# Mutations in a minibinder against bacterial small ribosomal subunit protein uS5

Target, uS5: MIEQKDETKLEERILTIKRVTKKTTGGNYVTFSALVVVGNGRGSVGIGLGRGLEVPQAIRKAVTQAKKHMLDVPIYKSTIPHEVKLKYKAGFVLLRPAPEGTGLKIGSVARVIFDLAGIHNASGKIIGSRNQTVNTYLIMEALKSLKARSLPVEEKKDK

Starting binder: MSEEEEKKYEKSFLKSILEFLGIDPEDSDEKILRRAAEYYKKSDDPEVGKQFEKAIKKLLELRNQ

A model of the two together, with the target as the first chain:
Amino acid sequence: MIEQKDETKLEERILTIKRVTKKTTGGNYVTFSALVVVGNGRGSVGIGLGRGLEVPQAIRKAVTQAKKHMLDVPIYKSTIPHEVKLKYKAGFVLLRPAPEGTGLKIGSVARVIFDLAGIHNASGKIIGSRNQTVNTYLIMEALKSLKARSLPVEEKKDK
Amino acid sequence: MSEEEEKKYEKSFLKSILEFLGIDPEDSDEKILRRAAEYYKKSDDPEVGKQFEKAIKKLLELRNQ
Repeated sequence: MIEQKDETKLEERILTIKRVTKKTTGGNYVTFSALVVVGNGRGSVGIGLGRGLEVPQAIRKAVTQAKKHMLDVPIYKSTIPHEVKLKYKAGFVLLRPAPEGTGLKIGSVARVIFDLAGIHNASGKIIGSRNQTVNTYLIMEALKSLKARSLPVEEKKDK
Repeated sequence: MSEEEEKKYEKSFLKSILEFLGIDPEDSDEKILRRAAEYYKKSDDPEVGKQFEKAIKKLLELRNQ
């Protein structure tokens, strides 16, 4: 029996592409760095950073990395289960759940990550960093800290 | 390694690149290339823009085979 992973709708989005110039003894040397997010829209999301001599190469490496390190995010009613406040390096992130219909009220990097994770309602703010790569890692750390909500144990009457 | 598997990944890969650039993958090749060239002119780093244009040209050629 061949178990074929049903990668139904793993969507890939490119977050940033940067040119990186390295000095060598033989002259200047250019590589490209790609930051990519992948997700299934149902709580699974990953990021990857890849480098290559050409942009397509860097992106492919980033996608491969992202697929290897998928994070399962607890999602409740199309939002996150609780508020998160997190410092990471030079940045600070605040994420809050939001009711259905609110949409994503957060910066563009986080919007892409949340969309691919299947978070359709949330608000948040990133403070102290304008570096997209740092912000991406900061958001992933915040998502990693989320804990599944303890569901109300059915409506119990005193029995 | 299969050449057909590489072509399949390259077609999906073209779609990802075009979506990143805000280009409709269903547009004609001419429109896609024109929009890619416009991205290059607006890019903060023209070398990255050249890489996208080069990649798009190659991937469109593969799509038309």

All structures and binding outcomes described here were predicted by computation, and none was measured.

## The aromatic residues of binder helix 1

With F13G+F20I, the binder's predicted association with the target deteriorated. In the starting design, binder Phe13 lay against Pro56, Ile59 and Arg60 of a target helix, while binder Phe20 covered Ile14 and Ile17 of a target strand. The variant could not be placed reliably on the target. Loss of nonpolar surface was a plausible cause, although the effects of the two mutations could not be separated. The starting sequence remained the working design.

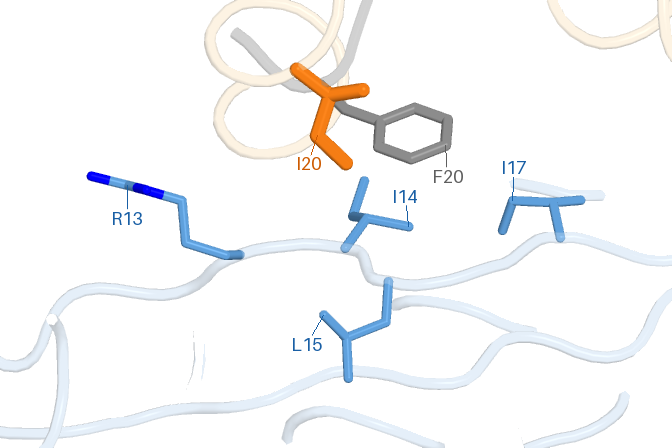
F20I is overlaid on the earlier pose near target Ile14 and Ile17, with the old side chain in gray, the new one in orange and target residues in blue. In every panel, a dashed line is a polar contact in that particular model; a bond that most other predictions lack is treated as absent in the text.

When introduced alone, F20V impaired predicted binding. No dependable binding mode emerged, so the new contacts were unknown. Valine is hydrophobic but short, and it may have failed to span target Ile14 and Ile17 as the ring had. Its branching near the backbone also suits a helix poorly.

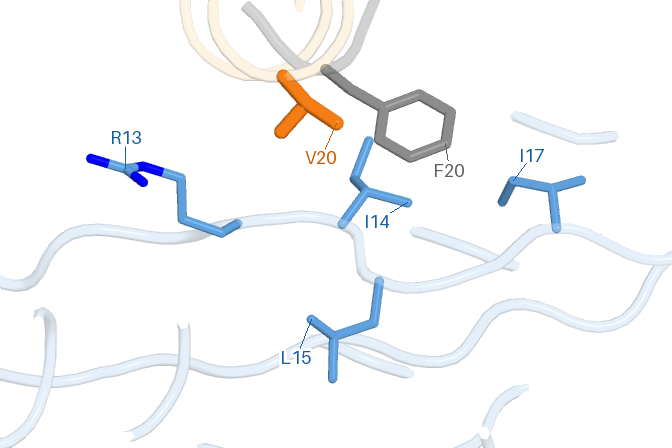
F20V is superimposed on the earlier pose beside target Ile14, Leu15 and Ile17.

F20M left the design a weaker binder in the prediction. Methionine offers more reach than valine and fits helices well, yet the position of this variant was also uncertain. A flexible chain apparently could not replace a broad, rigid ring against the two target isoleucines.

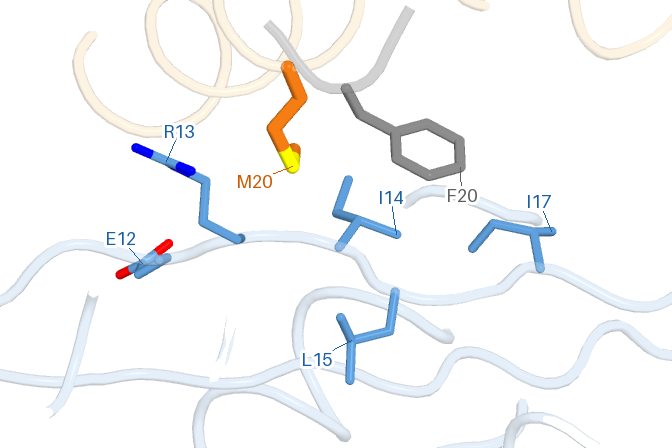
F20M is laid onto the earlier pose alongside target Glu12, Ile14 and Ile17.

With F20L, the modelled association again worsened, and no reliable complex was obtained. Leucine is both strongly hydrophobic and favorable in helices, which suggested that the size or flat shape of binder Phe20 mattered beyond those properties. Phe20 was kept.

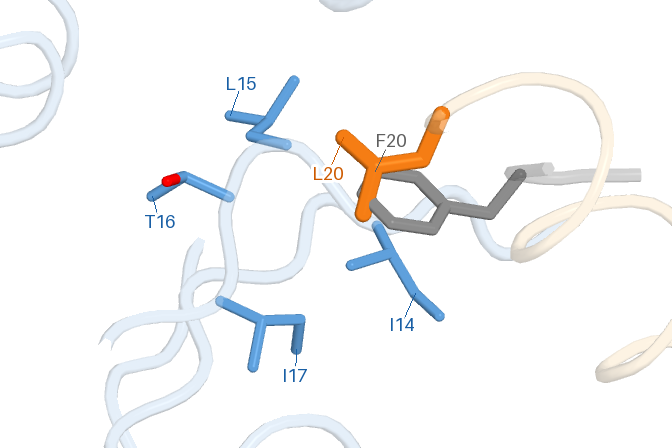
F20L is shown with target Ile14, Leu15, Thr16 and Ile17.

Introducing Y9W+E38K impaired computed binding, and the pair was dropped. Binder Tyr9 had only grazed target Arg60, and Glu38 on binder helix 2 had made no lasting contact with the target. The variant, with its larger ring and reversed charge, had no well-defined placement. The sparse original contacts did not explain the decline.

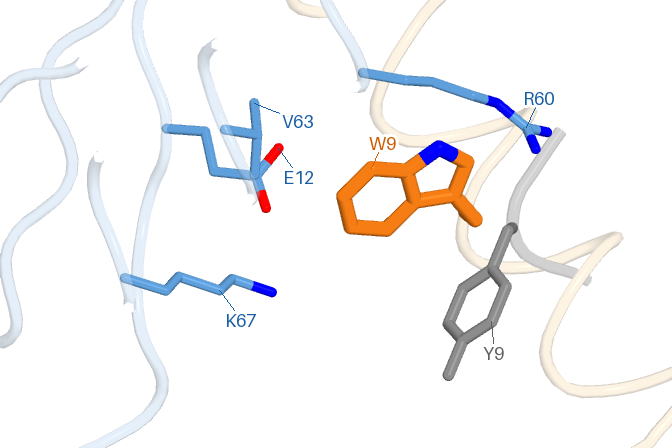
Y9W is shown with target Glu12, Arg60, Val63 and Lys67.

F13M+F20V made the design a weaker predicted binder. The rings facing the target helix and strand were both removed, and the binding mode became uncertain. Because F20V had been unfavorable alone, it could have accounted for the loss, leaving the effect of F13M unresolved.

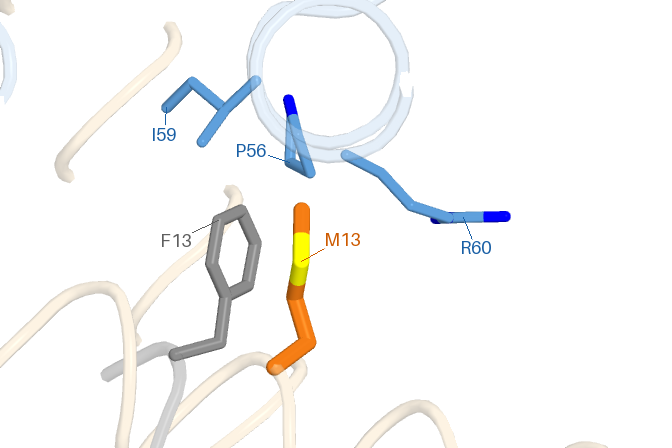
F13M, from the double mutant, is shown with target Pro56, Ile59 and Arg60.

With F13M alone, the predicted association improved greatly. Binder Met13 retained the contacts of phenylalanine with target Pro56, Ile59 and Arg60, while its neighbors engaged differently. Binder Ser16 now reached target Ile14, binder Ile17 met target Ile59, and binder Phe20 exchanged target Ile17 for Thr16. The slimmer, more flexible side chain may have let helix 1 settle more closely along the target. This result also pointed to F20V as the liability in the preceding pair. The F13M variant became the working design.

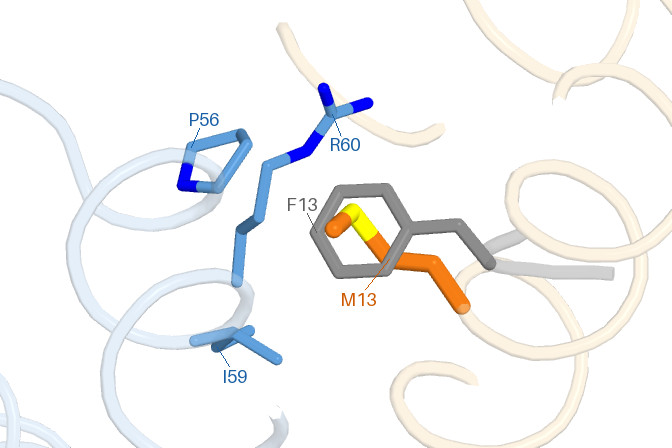
The single mutation F13M is shown against target Pro56, Ile59 and Arg60.

## The middle and end of binder helix 1

When introduced into this new background, F20M severely impaired predicted binding. Binder Phe20 had rested on target Ile14 and Thr16, whereas the variant could not be positioned with any certainty. Methionine thus suited position 13 but was unfavorable at position 20 in both backgrounds, consistent with a preference for a ring against the target strand.

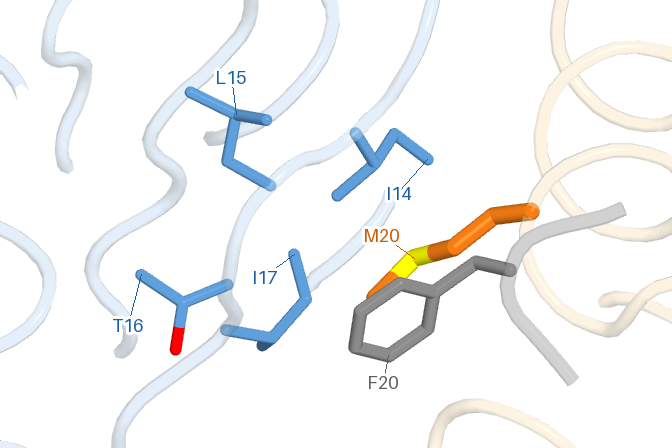
F20M is shown beside target Ile14, Leu15, Thr16 and Ile17.

I17N left a much weaker binder in the model and was discarded. Binder Ile17 had formed a hydrophobic contact with target Ile59, and no trustworthy complex was found without it. An amide at this site would probably have had to shed water without gaining a hydrogen-bond partner from the isoleucine side chain.

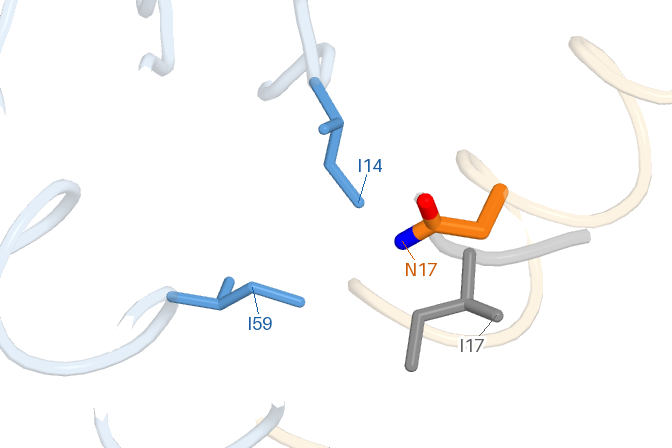
Binder mutation I17N is overlaid on the earlier pose near target Ile14 and Ile59.

With S16N, the computed association improved. Binder Asn16 preserved the contact that serine had made with target Ile14 and added a hydrogen bond to target Glu12. Binder Phe20 also regained target Ile17. In contrast to position 17, this site offered the amide a polar partner, which serine may have been too short to reach. S16N joined F13M in the working design.

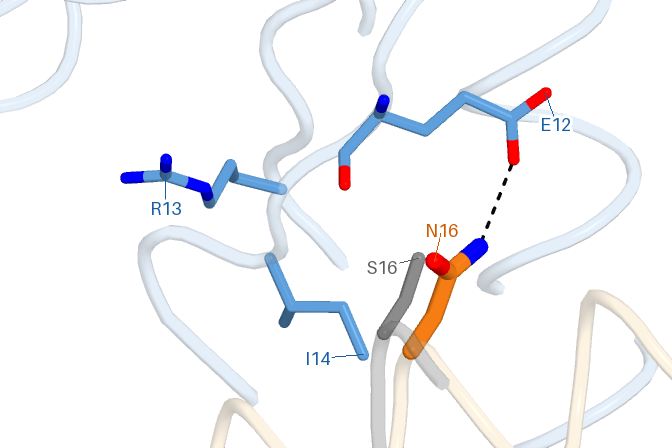
S16N is shown with target Glu12, Arg13 and Ile14.

## Binder helices 2 and 3

Introducing A55I on helix 3 impaired modelled binding. Binder Ile55 sat against target Pro56, as alanine had, but binder Phe52 lost its contact with target Val55, while binder Phe20 gained one with target Leu15. The extra bulk may have propped helix 3 away from the target helix, so that a more hydrophobic residue gave a poorer fit. Ala55 was retained.

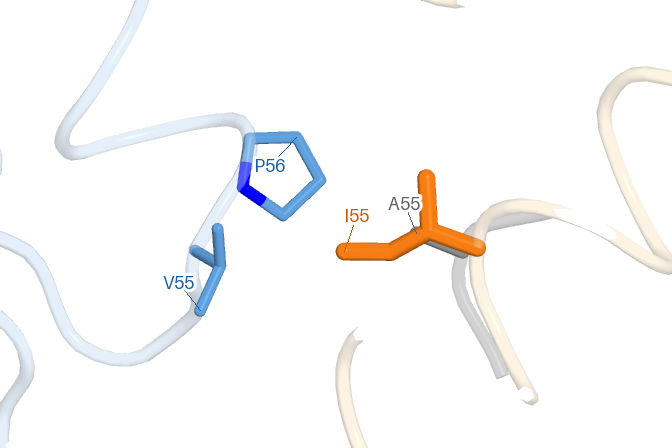
A55I is shown next to target Val55 and Pro56.

K31E left the design about equally good as a predicted binder. Neither lysine nor glutamate at this helix 2 position touched the target consistently, which probably explained why a charge reversal mattered so little. The mutation was not carried forward.

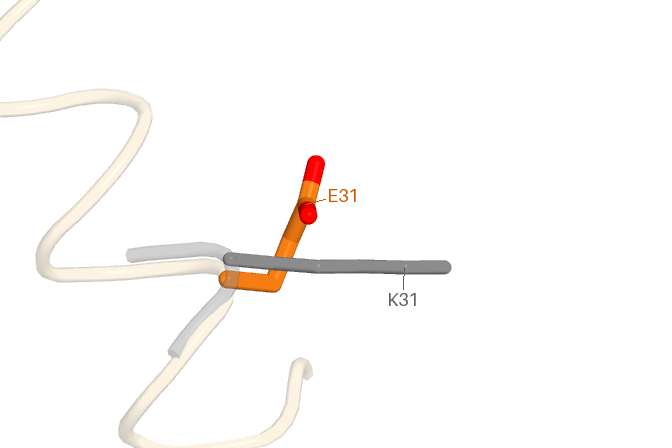
K31E is shown with no target residue near enough to be drawn.

With V48M+Q51M, the predicted association deteriorated sharply. Binder Met48 kept the contacts of valine with target Ile17, Arg19 and Phe32 and added Lys18. Binder Gln51 had touched target Phe32, Glu54 and Val55 and formed a hydrogen bond to the Val55 backbone, but Met51 retained only Phe32. The salt bridge between binder Lys54 and target Glu54 also disappeared. The lost polar interactions offered a likely explanation, although neither mutation was examined alone. The working design was unchanged.

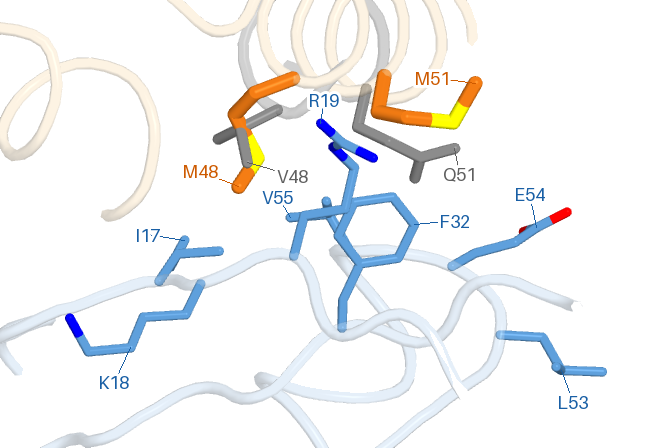
V48M+Q51M is shown with target Ile17, Lys18, Arg19, Phe32, Glu54 and Val55.

## The polar edges of the interface

When introduced together, Y9E+N16T had essentially no effect on predicted binding. Binder Tyr9, which by this stage lay against target Arg60, gave way to a glutamate with no persistent contact. Binder Thr16 stayed on target Ile14 but lacked the hydrogen bond to Glu12, and binder Phe20 lost target Ile17. The contacts did not explain why these losses were tolerated. Neither mutation was adopted.

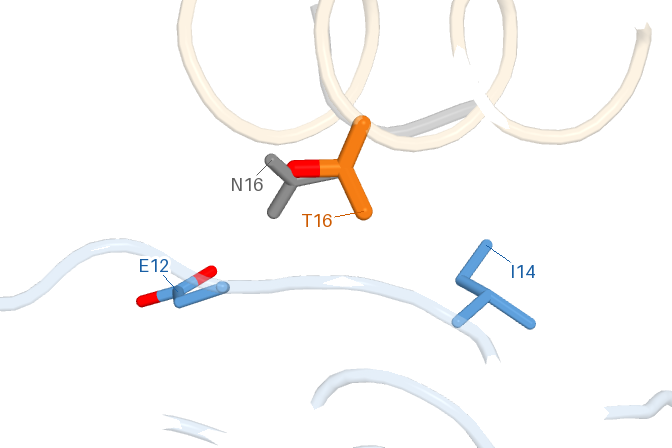
N16T is shown with target Glu12 and Ile14.

S12R+E47A left the design a stronger binder by prediction. Binder Ser12 had only brushed target Glu12, whereas the longer, positively charged Arg12 lay against it and formed a salt bridge, despite the like charge of target Lys67 nearby. On binder helix 3, Glu47 had touched target Arg19 without forming a salt bridge, and Ala47 touched target Phe32 instead. The new charge pair, the small nonpolar contact or both could have produced the gain. Both mutations entered the working design.

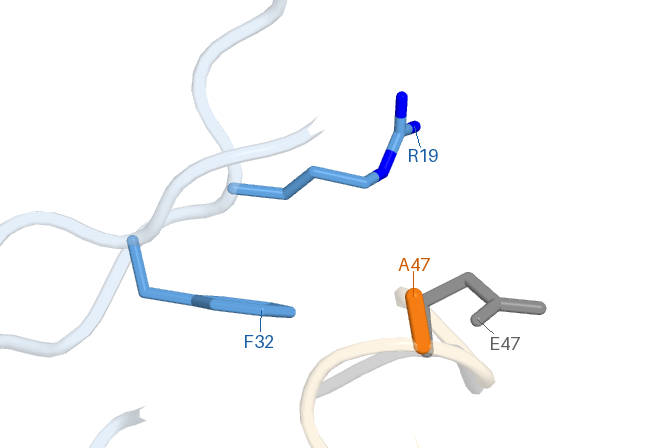
E47A is shown with target Arg19 and Phe32.

With Y40K+Q51N, the modelled association improved, and the pair was kept. Position 40 on binder helix 2 had no stable target contact before or after. Binder Asn51 maintained the contacts of glutamine with target Phe32, Glu54 and Val55, including the hydrogen bond to the Val55 backbone, and added a hydrogen bond to Glu54. The shorter amide may have fitted this junction of loop and helix better, although an indirect contribution from Y40K could not be excluded.

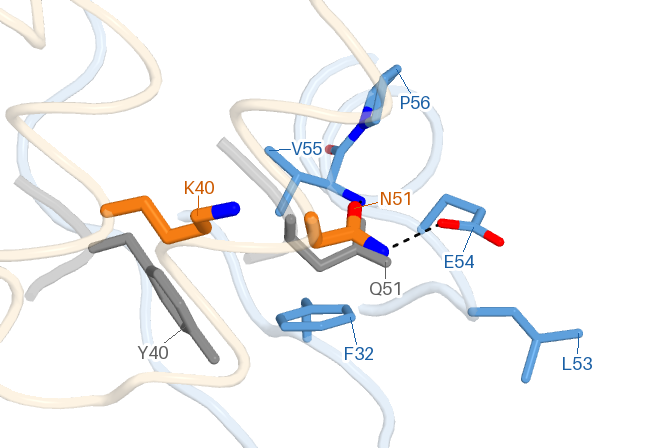
Y40K+Q51N is shown with target Phe32, Glu54, Val55 and Pro56.

## The whole interface

The best design overall carried S12R+F13M+S16N+Y40K+E47A+Q51N. It was predicted to bind far better than the starting design, and its interface was modelled with confidence.

Final binder: MSEEEEKKYEKRMLKNILEFLGIDPEDSDEKILRRAAEYKKKSDDPAVGKNFEKAIKKLLELRNQ

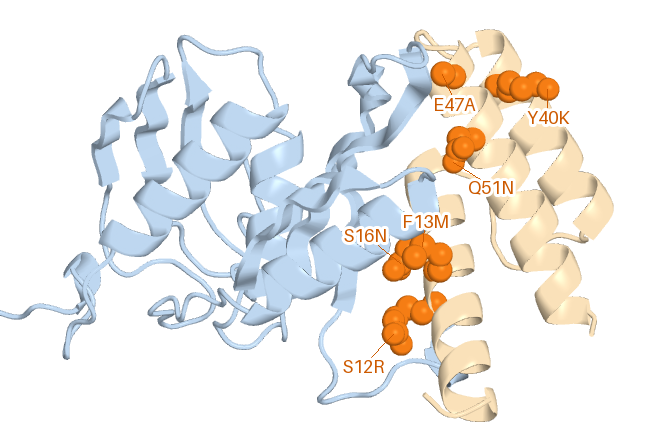
The final complex is shown with the target in pale blue, the binder in pale orange and the side chains that differ from the start as orange spheres.

The predictions favored a hydrophobic core that bridged the target's strands and helix. On binder helix 1, this meant a flexible methionine at position 13 against target Pro56 and Ile59, a nonpolar residue at 17 against target Ile59, and a phenylalanine ring at 20 over target Ile14, Thr16 and Ile17. On helix 3, the favored design kept Val48 against target Arg19 and Phe32, Phe52 against target Ile17 and Val55, and a small residue at 55 opposite target Pro56.

Around this core, the predictions favored polar side chains with specific partners. Binder Arg12 and Asn16 engaged target Glu12, and an amide at binder position 51 bonded to target Glu54 and the Val55 backbone, although the evidence for positions 12, 48 and 51 came only from paired mutations. Salt bridges from binder Asp45 to target Arg19 and from binder Lys54 to target Glu54 completed the interface, but these binder residues, like Phe52, were never varied. The predictions argued against non-aromatic replacements at position 20, a polar residue at 17, added bulk at 55, and methionines at 48 and 51 together.